# Fitting a minibinder to the edge of a β-sheet

The surface this binder covers on its target, a CarD-like/TRCF RNAP-interacting domain-containing protein, is mostly β-sheet. An exposed strand offers backbone hydrogen bonds, with methionines, aromatic rings and several lysines around it.

Target sequence: MEVDDMFQIGDNIVYPMHGAGIIEAIEEKEFSDEKQQYYVIKMSVSHMKVMIPTRKMSGSSIRPVTDILALKNIIHIFQNGTSDKLLPWKERYKINTNKIKTGDIQEGVEVVRDLMRMKKEKKLNASEKKMLDDAYGYLLSELEVIEGITEKQINSFC

Starting binder, 65 residues: EKLLTLEELLKEIFKKYGFDFVIIIFEKDGKRYLRATNDDDDDDDDDVIYEAIYDEDTDKYRIIQ

This is the structural model for those sequences.
């Protein structure tokens, strides 16, 4: 059973730690007597290009962008979720780093939420400000490509 | 020292490591790099198996060993 055709040209994806991108091409290279297909992905935020074999894609952390149907819950988590602030900053930083690395939109939203709340209280250090800027950038890059999203919904994350 | 076009560089990588890796082209500090890695995470660490830097003047890559 073949599972190599997960994505098509034009599909939006999320690459953890790099944000949203688009399948720009599916290319084939012949090397000796072996033909291999790979995705060419153009990342929107960093102008990074990724080339990944189609057979490797299913085992990667790359995922489709979030469905509009999930967005209501994600907005709720951002606006109404409770922040836990009992840890020293280095432990909190490590936890937030690990959450961003998962690439899961809910995990990323929780990091953005918590850091924004701390920023309003003027409690972020330079490393945490950079982390917030990065995490917010990844989030926005994904939101902007969700089919059916409105400016009002994007602005819910301000 | 040896400058390679993107296609020549890809052939070198494929010849040495096969088709079981991810290639990432990115910019850092105004310079463009190419990395081949076993891991799609693209951390900045231990999984880099091949790295090259882009030379704008020649439109070619130089391997960083």
């Amino acid at each position: 059973m073949e599972v190599d055709d997960m994505f098509q040209i034009g599909d939006n994806i999320v690459y953890p730690m790099h944000g949203a991108g688009i399948i720009e091409a599916i290319e084939e290279k012949e090397f000796s007597d072996e033909k291999q297909q790979y995705y060419v992905i153009k990342m929107s935020v960093s102008h990074m290009k990724v080339m990944i074999p189609t057979r490797k894609m299913s085992g990667s952390s790359i995922r489709p962008v979030t469905d509009i149907l999930a967005l209501k819950n994600i907005i709720h988590i951002f606006q109404n979720g409770t922040s836990d602030k009992l840890l020293p900053w280095k432990e909190r930083y490590k936890i937030n780093t690990n959450k961003i690395k998962t690439g899961d939109i809910q995990e990323g939203v929780e990091v953005v939420r918590d850091l924004m709340r701390m920023k309003k209280e003027k409690k972020l250090n330079a490393s945490e400000k950079k982390m917030l800027d990065d995490a917010y950038g990844y989030l926005l890059s994904e939101l902007e490509v969700i089919e059916g999203i409105t400016e009002k919904q994007i602005n819910s994350f301000c | 020292e040896k400058l390679l076009t993107l296609e020549e560089l890809l052939k070198e990588i494929f010849k040495k490591y096969g088709f079981d890796f991810v290639i990432i082209i990115f910019e850092k500090d105004g310079k463009r790099y190419l990395r081949a890695t076993n891991d799609d995470d693209d951390d900045d660490d231990d999984d880099v198996i091949y790295e090259a830097i882009y030379d704008e003047d020649t439109d070619k890559y130089r391997i960083i060993q």

The binder's first strand pairs with that edge, joining its Ile23 and Ile25 to target Met51 and Lys49. Its first helix rests against target Phe31, while an aspartate-rich loop reaches target His18 and Ser60.

Every structure and effect described here rests on a computer model's assessment of the interface, not on measurement. Each mutant is made from, and compared with, the best design so far, called the baseline.

## 1. Loop positions 40 and 42

D40M/D42I is predicted to bind better and becomes the baseline. Binder Asp40 hydrogen-bonds to target Ser60 and Ser61, and Asp42 to target His18. In their place, Met40 nestles against target Ile52, Lys56, Ser60 and Ile62 and forms a backbone hydrogen bond with Tyr15, while Ile42 covers target Tyr15, His18 and Met48.

Burying this largely nonpolar patch probably outweighs the lost bonds, though neither mutation is tested alone. Binder Asp20 also gains a salt bridge to target Arg55, and binder Asp43 a hydrogen bond to His18.

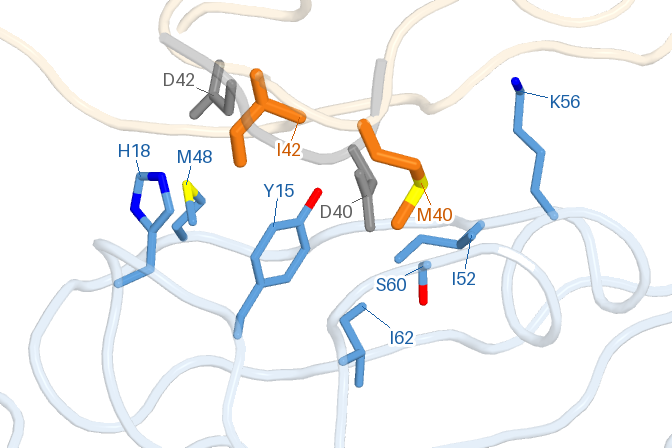
D40M/D42I with target Tyr15, His18, Met48, Ile52 and Ile62, showing old side chains in gray, new ones in orange and target residues in blue. Only one of the repeated predictions is pictured each time, with dashes for its possible hydrogen bonds; some don't hold up in repeat predictions, and the text doesn't count them.

## 2. Helix position 11 and loop position 19

K11Q/F19L is predicted to bind about as well as the baseline, which stays. Binder Gln11 trades the lysine's contact with target Phe31 for a hydrogen bond to the backbone of target Glu30. Binder Leu19 keeps the phenylalanine's partners and adds target Lys35, so the ring appears dispensable.

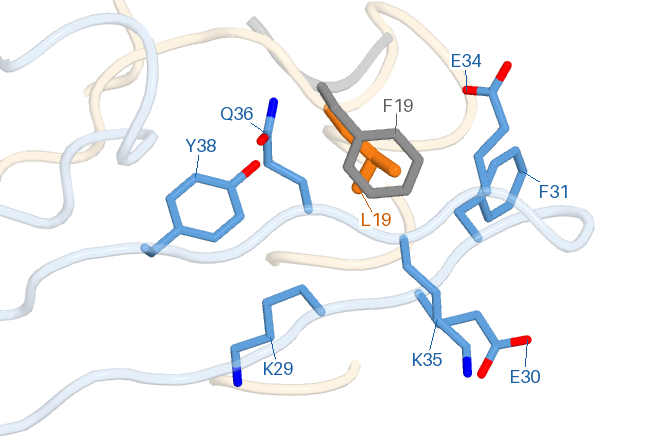
F19L beside target Phe31, Glu34, Lys35, Gln36 and Tyr38.

## 3. Positions 19, 21, 22 and 44

Predicted binding is better with F19L/F21N/V22I/D44N, and all four mutations carry forward. Binder Ile22, one carbon larger than valine, reaches target Ile52 as well as Lys56. Leu19 exchanges target Phe31 for Lys35, and its neighbor Asp20 gains a hydrogen bond to target Gln36. Binder position 21 still only grazes the target, and 44 still lacks a lasting partner. Fuller packing at 22 is a plausible cause, but it is not isolated.

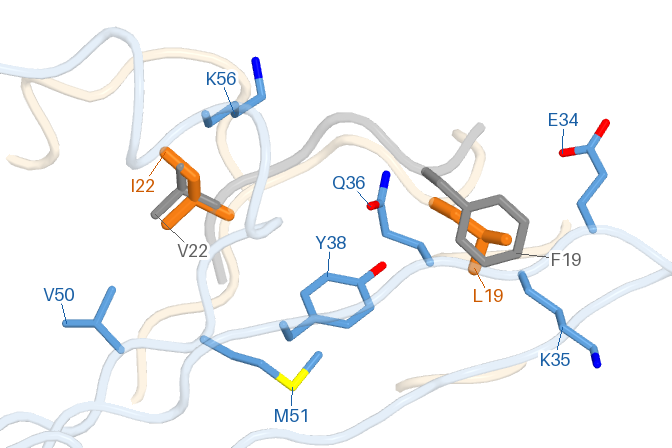
F19L and V22I near target Glu34, Lys35, Gln36, Tyr38 and Lys56.

## 4. Strand position 25 and loop position 46

I25T/D46E leaves predicted binding essentially unchanged and is not kept. Binder Thr25 makes the same main-chain hydrogen bond to target Lys49 as the isoleucine, a bond that needs no side-chain atoms. Neither acid at binder position 46 engages the target consistently.

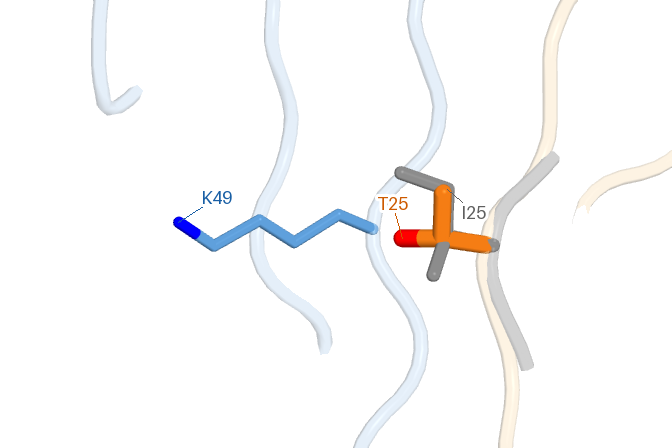
I25T opposite target Lys49.

## 5. Helix position 10 and strand position 25

L10K/I25T is predicted to bind much like the baseline, so it is set aside. Binder Leu10 only brushes target Lys29 and Met51. The new lysine lies against Met51 but brings its positive charge near Lys29, effects that may cancel. Binder Thr25 preserves the strand pairing.

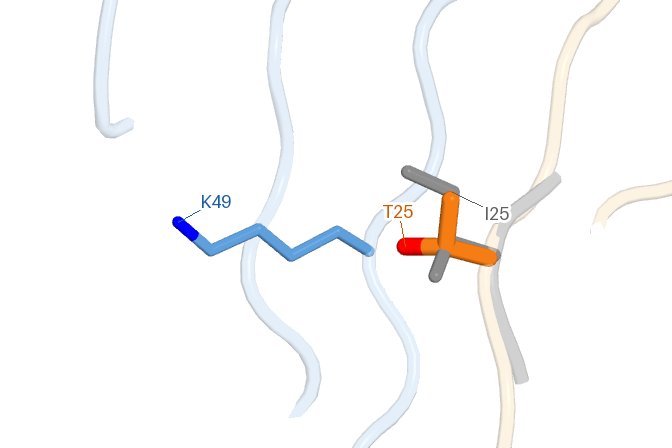
The I25T site and target Lys49.

## 6. Strand positions 25 and 49

With I25T/I49L, predicted binding holds level and the baseline stands. Binder position 49, in the third strand, has no stable target contact as either isomer. Binder Thr25 again retains the backbone bond to target Lys49.

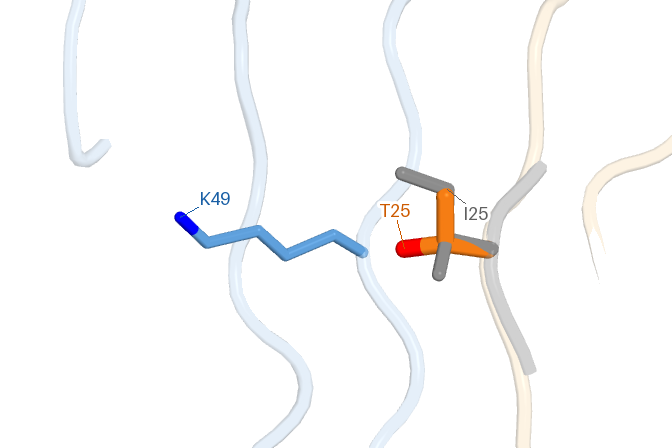
Target Lys49 alongside the binder's I25T mutation.

## 7. Helix position 11 and strand position 25

K11Q/I25T makes no appreciable difference to predicted binding and is not adopted. Binder Lys11 merely skims target Phe31, whereas Gln11 bonds to the backbone of target Glu30. Thr25 pairs as before. An exposed hydrogen bond may add little because water can supply the same interaction.

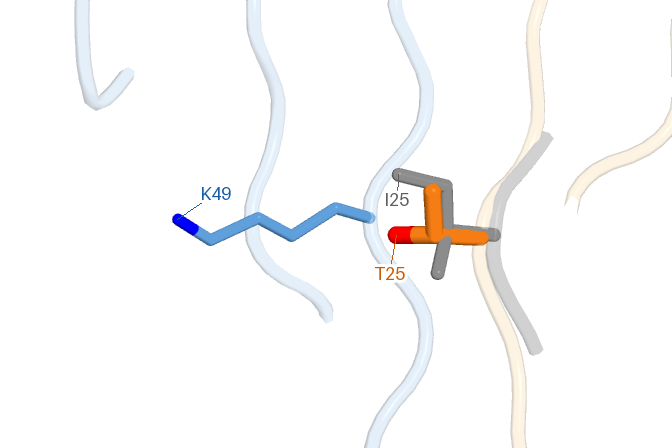
A close view of I25T with target Lys49.

## 8. Strand position 26 and loop position 42

F26V/I42W is predicted to bind worse and is dropped. Binder Val26 still meets target Met48, with a smaller side chain. Binder Trp42 hydrogen-bonds to target His18 and touches Met48, but loses the isoleucine's contact with Tyr15. The bulky ring may fit poorly, or shrinking position 26 may be the cost.

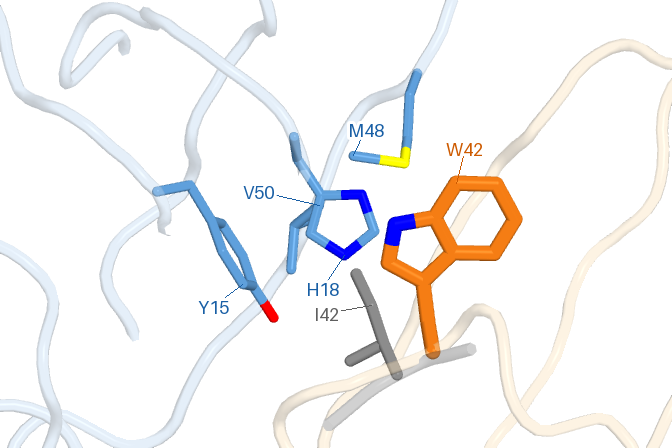
I42W among target Tyr15, His18, Met48 and Val50.

## 9. Loop position 20 and strand position 24

D20N/I24V roughly matches the baseline in predicted binding and does not replace it. Binder Asn20 gives up the salt bridge to target Arg55 and the hydrogen bond to Gln36, suggesting that these contribute little. Binder Val24 still covers target Met48 and Val50, as the isoleucine does.

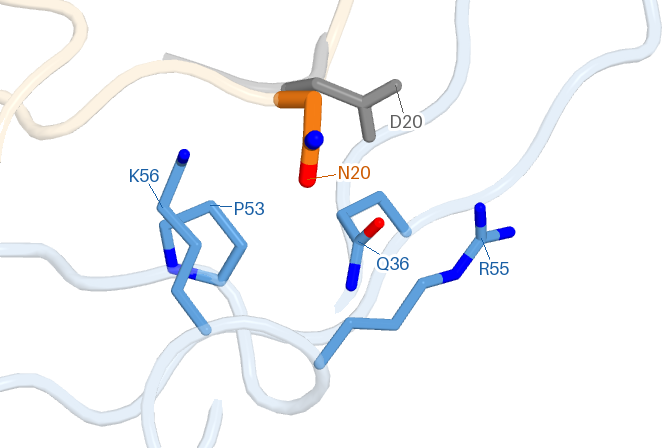
D20N near target Gln36, Pro53, Arg55 and Lys56.

## 10. Positions 7, 10, 26 and 40

E7V/L10N/F26V/M40N is predicted to bind far worse and is discarded. The binder settles in a different orientation, with Val7 on target Glu30 and Phe31, Asn10 bonded to target Ser32, and Val26 on target Met48 and Val50. Where binder Met40 fits against target Tyr15, Ile52, Ser60 and Ile62, Asn40 just grazes Lys56. Losing that anchor is a likely cause, although four mutations and a shifted binder blur the picture.

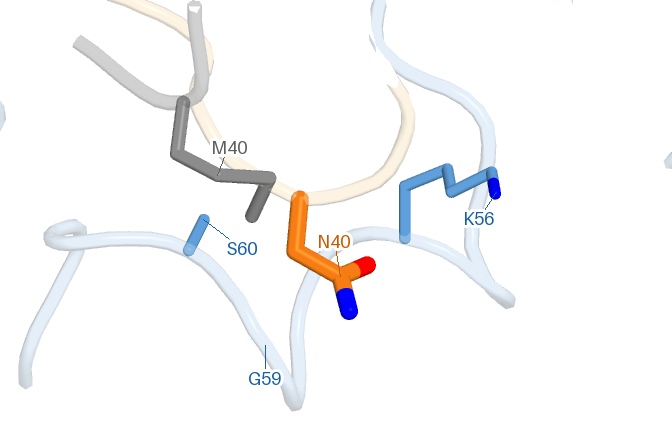
M40N near target Lys56, Gly59 and Ser60, with the old binder overlaid on the new pose.

## 11. Positions 10, 14, 40 and 43

Predicted binding is far worse for L10A/F14M/M40Q/D43P, so the baseline stays. The model cannot place this mutant reliably, leaving no new contacts to explain the result. In the baseline, binder Phe14 lies against target Lys29, Phe31 and Tyr38, Met40 fills its patch, and Asp43 bonds to target His18. Disturbing helix and loop together may remove too much support.

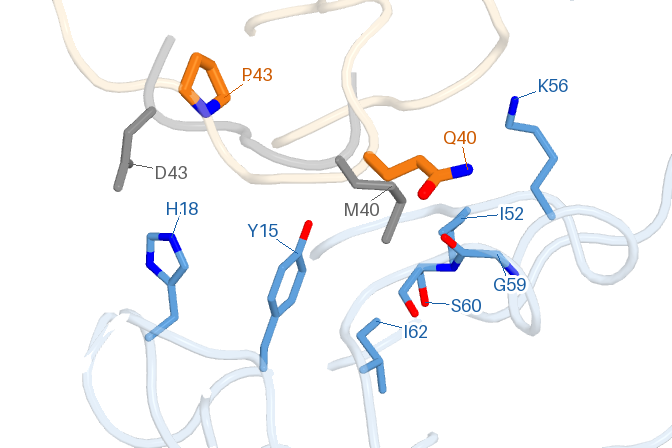
M40Q and D43P with target Tyr15, His18, Ile52, Ser60 and Ile62.

## 12. Positions 11, 14, 24 and 42

K11W/F14I/I24D/I42M is predicted to bind much worse and goes no further. Binder Trp11 settles on target Phe31, but the other three sites each lose a target partner: Ile14 loses Tyr38, Asp24 loses Val50, and Met42 loses Met48. Binder Asp43 also lets go of target His18. Asp24 is a strong suspect, since pressing a charge against nonpolar side chains is usually costly.

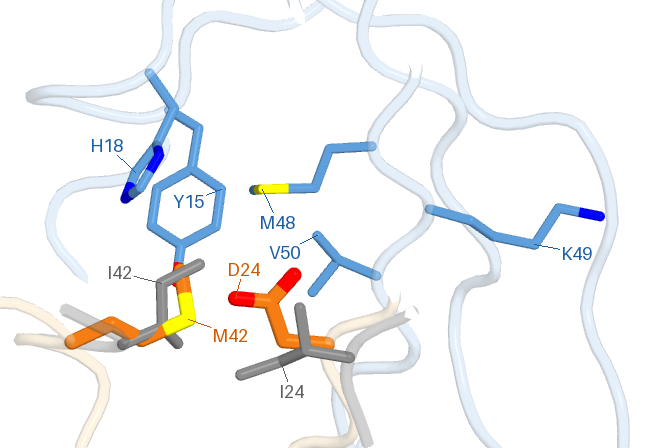
I42M and I24D beside target Tyr15, His18, Met48 and Val50.

## 13. Positions 23, 25, 26 and 42

For I23Y/I25L/F26I/I42T, the prediction is far worse binding, and the baseline holds. The strand pairing survives, binder Tyr23 and Leu25 add packing against target Tyr38 and Lys49, and binder Ile26 keeps target Met48. Binder Thr42, however, loses all steady contact, while Phe14 and Asp43 lose their links to target Tyr38 and His18. Threonine may be too small and polar for its site, and Tyr23 may crowd Phe14.

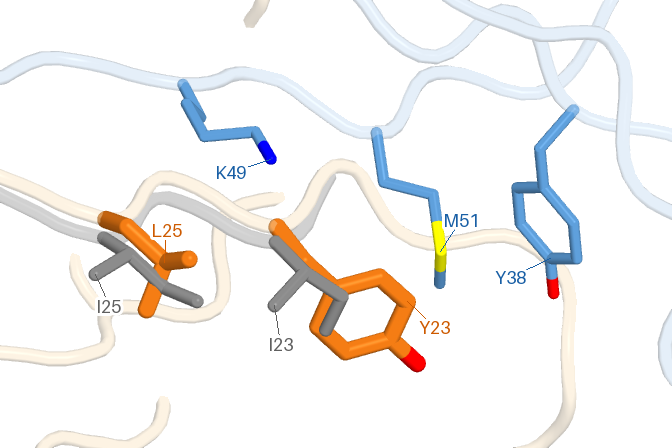
I23Y and I25L facing target Tyr38, Lys49 and Met51.

## 14. Loop positions 19 and 43

L19Q/D43R is predicted to bind worse and is not kept. Binder Gln19 hydrogen-bonds to target Glu34 and Arg55 but lacks the leucine's packing against Lys35 and Gln36 and its backbone bond to Tyr38. Binder Arg43 only brushes target Met17 and His18, without the aspartate's hydrogen bond. Either loss could account for the decline.

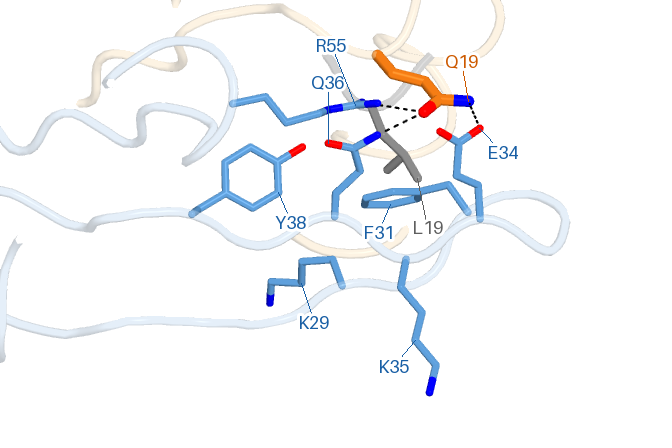
L19Q among target Glu34, Lys35, Gln36, Tyr38 and Arg55.

## 15. Positions 15, 23, 24 and 43

K15L/I23M/I24V/D43I worsens predicted binding, leaving the baseline in place. Binder Leu15 and Val24 keep their predecessors' partners. Binder Met23 reaches target Tyr38 while Phe14 loses it, echoing mutant 13, and Ile43 rests against target His18 without a hydrogen bond. Positions 23 and 43 therefore seem the likelier causes.

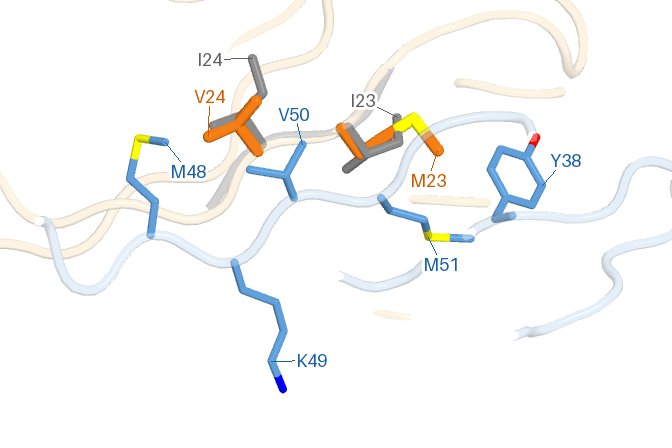
I23M and I24V along target Tyr38, Met48, Val50 and Met51.

## 16. Positions 21, 25, 26 and 43

N21T/I25T/F26Y/D43R is predicted to bind worse and is left behind. Binder Thr21 adds a backbone hydrogen bond to target Tyr38, while Thr25 and Tyr26 preserve the existing contacts. Binder Arg43 reaches target Met17 and Lys101 instead of bonding to His18. That exchange may be unfavorable, though it is not tested alone.

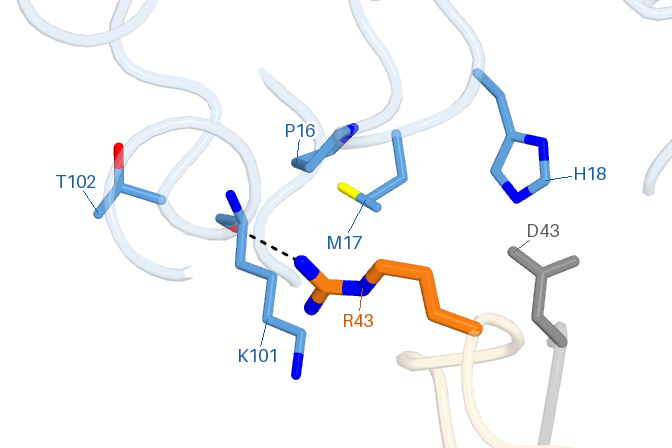
D43R near target Met17, His18 and Lys101.

## What this target wants from a binder

The best design is mutant 3, which carries F19L/F21N/V22I/D40M/D42I/D44N and is predicted to bind far better than the start, with a confidently modelled interface.

Final sequence: EKLLTLEELLKEIFKKYGLDNIIIIFEKDGKRYLRATNDMDIDNDDDVIYEAIYDEDTDKYRIIQ

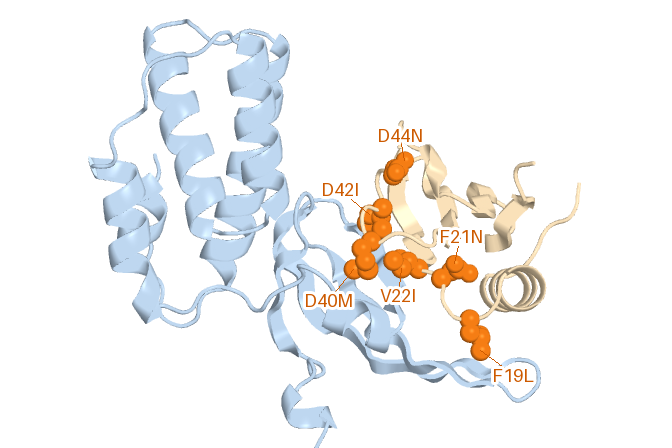
The final complex, with the target in pale blue, the binder in pale orange and side chains that differ from the start as orange spheres.

The predictions favor a paired strand with nonpolar packing on both sides. Binder positions 23 and 25 supply backbone bonds to target Met51 and Lys49, and 25 accepts threonine. Binder Ile22, Ile24 and Phe26 cover target Ile52, Val50 and Met48, with valine tolerated at 24.

In the binder's loop, the favored set is methionine at 40 against target Tyr15, Ile52 and Ile62, isoleucine at 42 against target Tyr15, His18 and Met48, and aspartate at 43 to bond with His18. On the other flank, binder Phe14 covers target Lys29, Phe31 and Tyr38, and leucine or phenylalanine suits position 19. Polar contacts from binder positions 11 and 20 appear optional.

The predictions argue against polar replacements at binder positions 19 and 40, threonine or tryptophan at 42, aspartate at 24, longer side chains at 23, and removing Phe14 or Asp43. Each warning is an inference, because every one of these mutations is tested alongside others.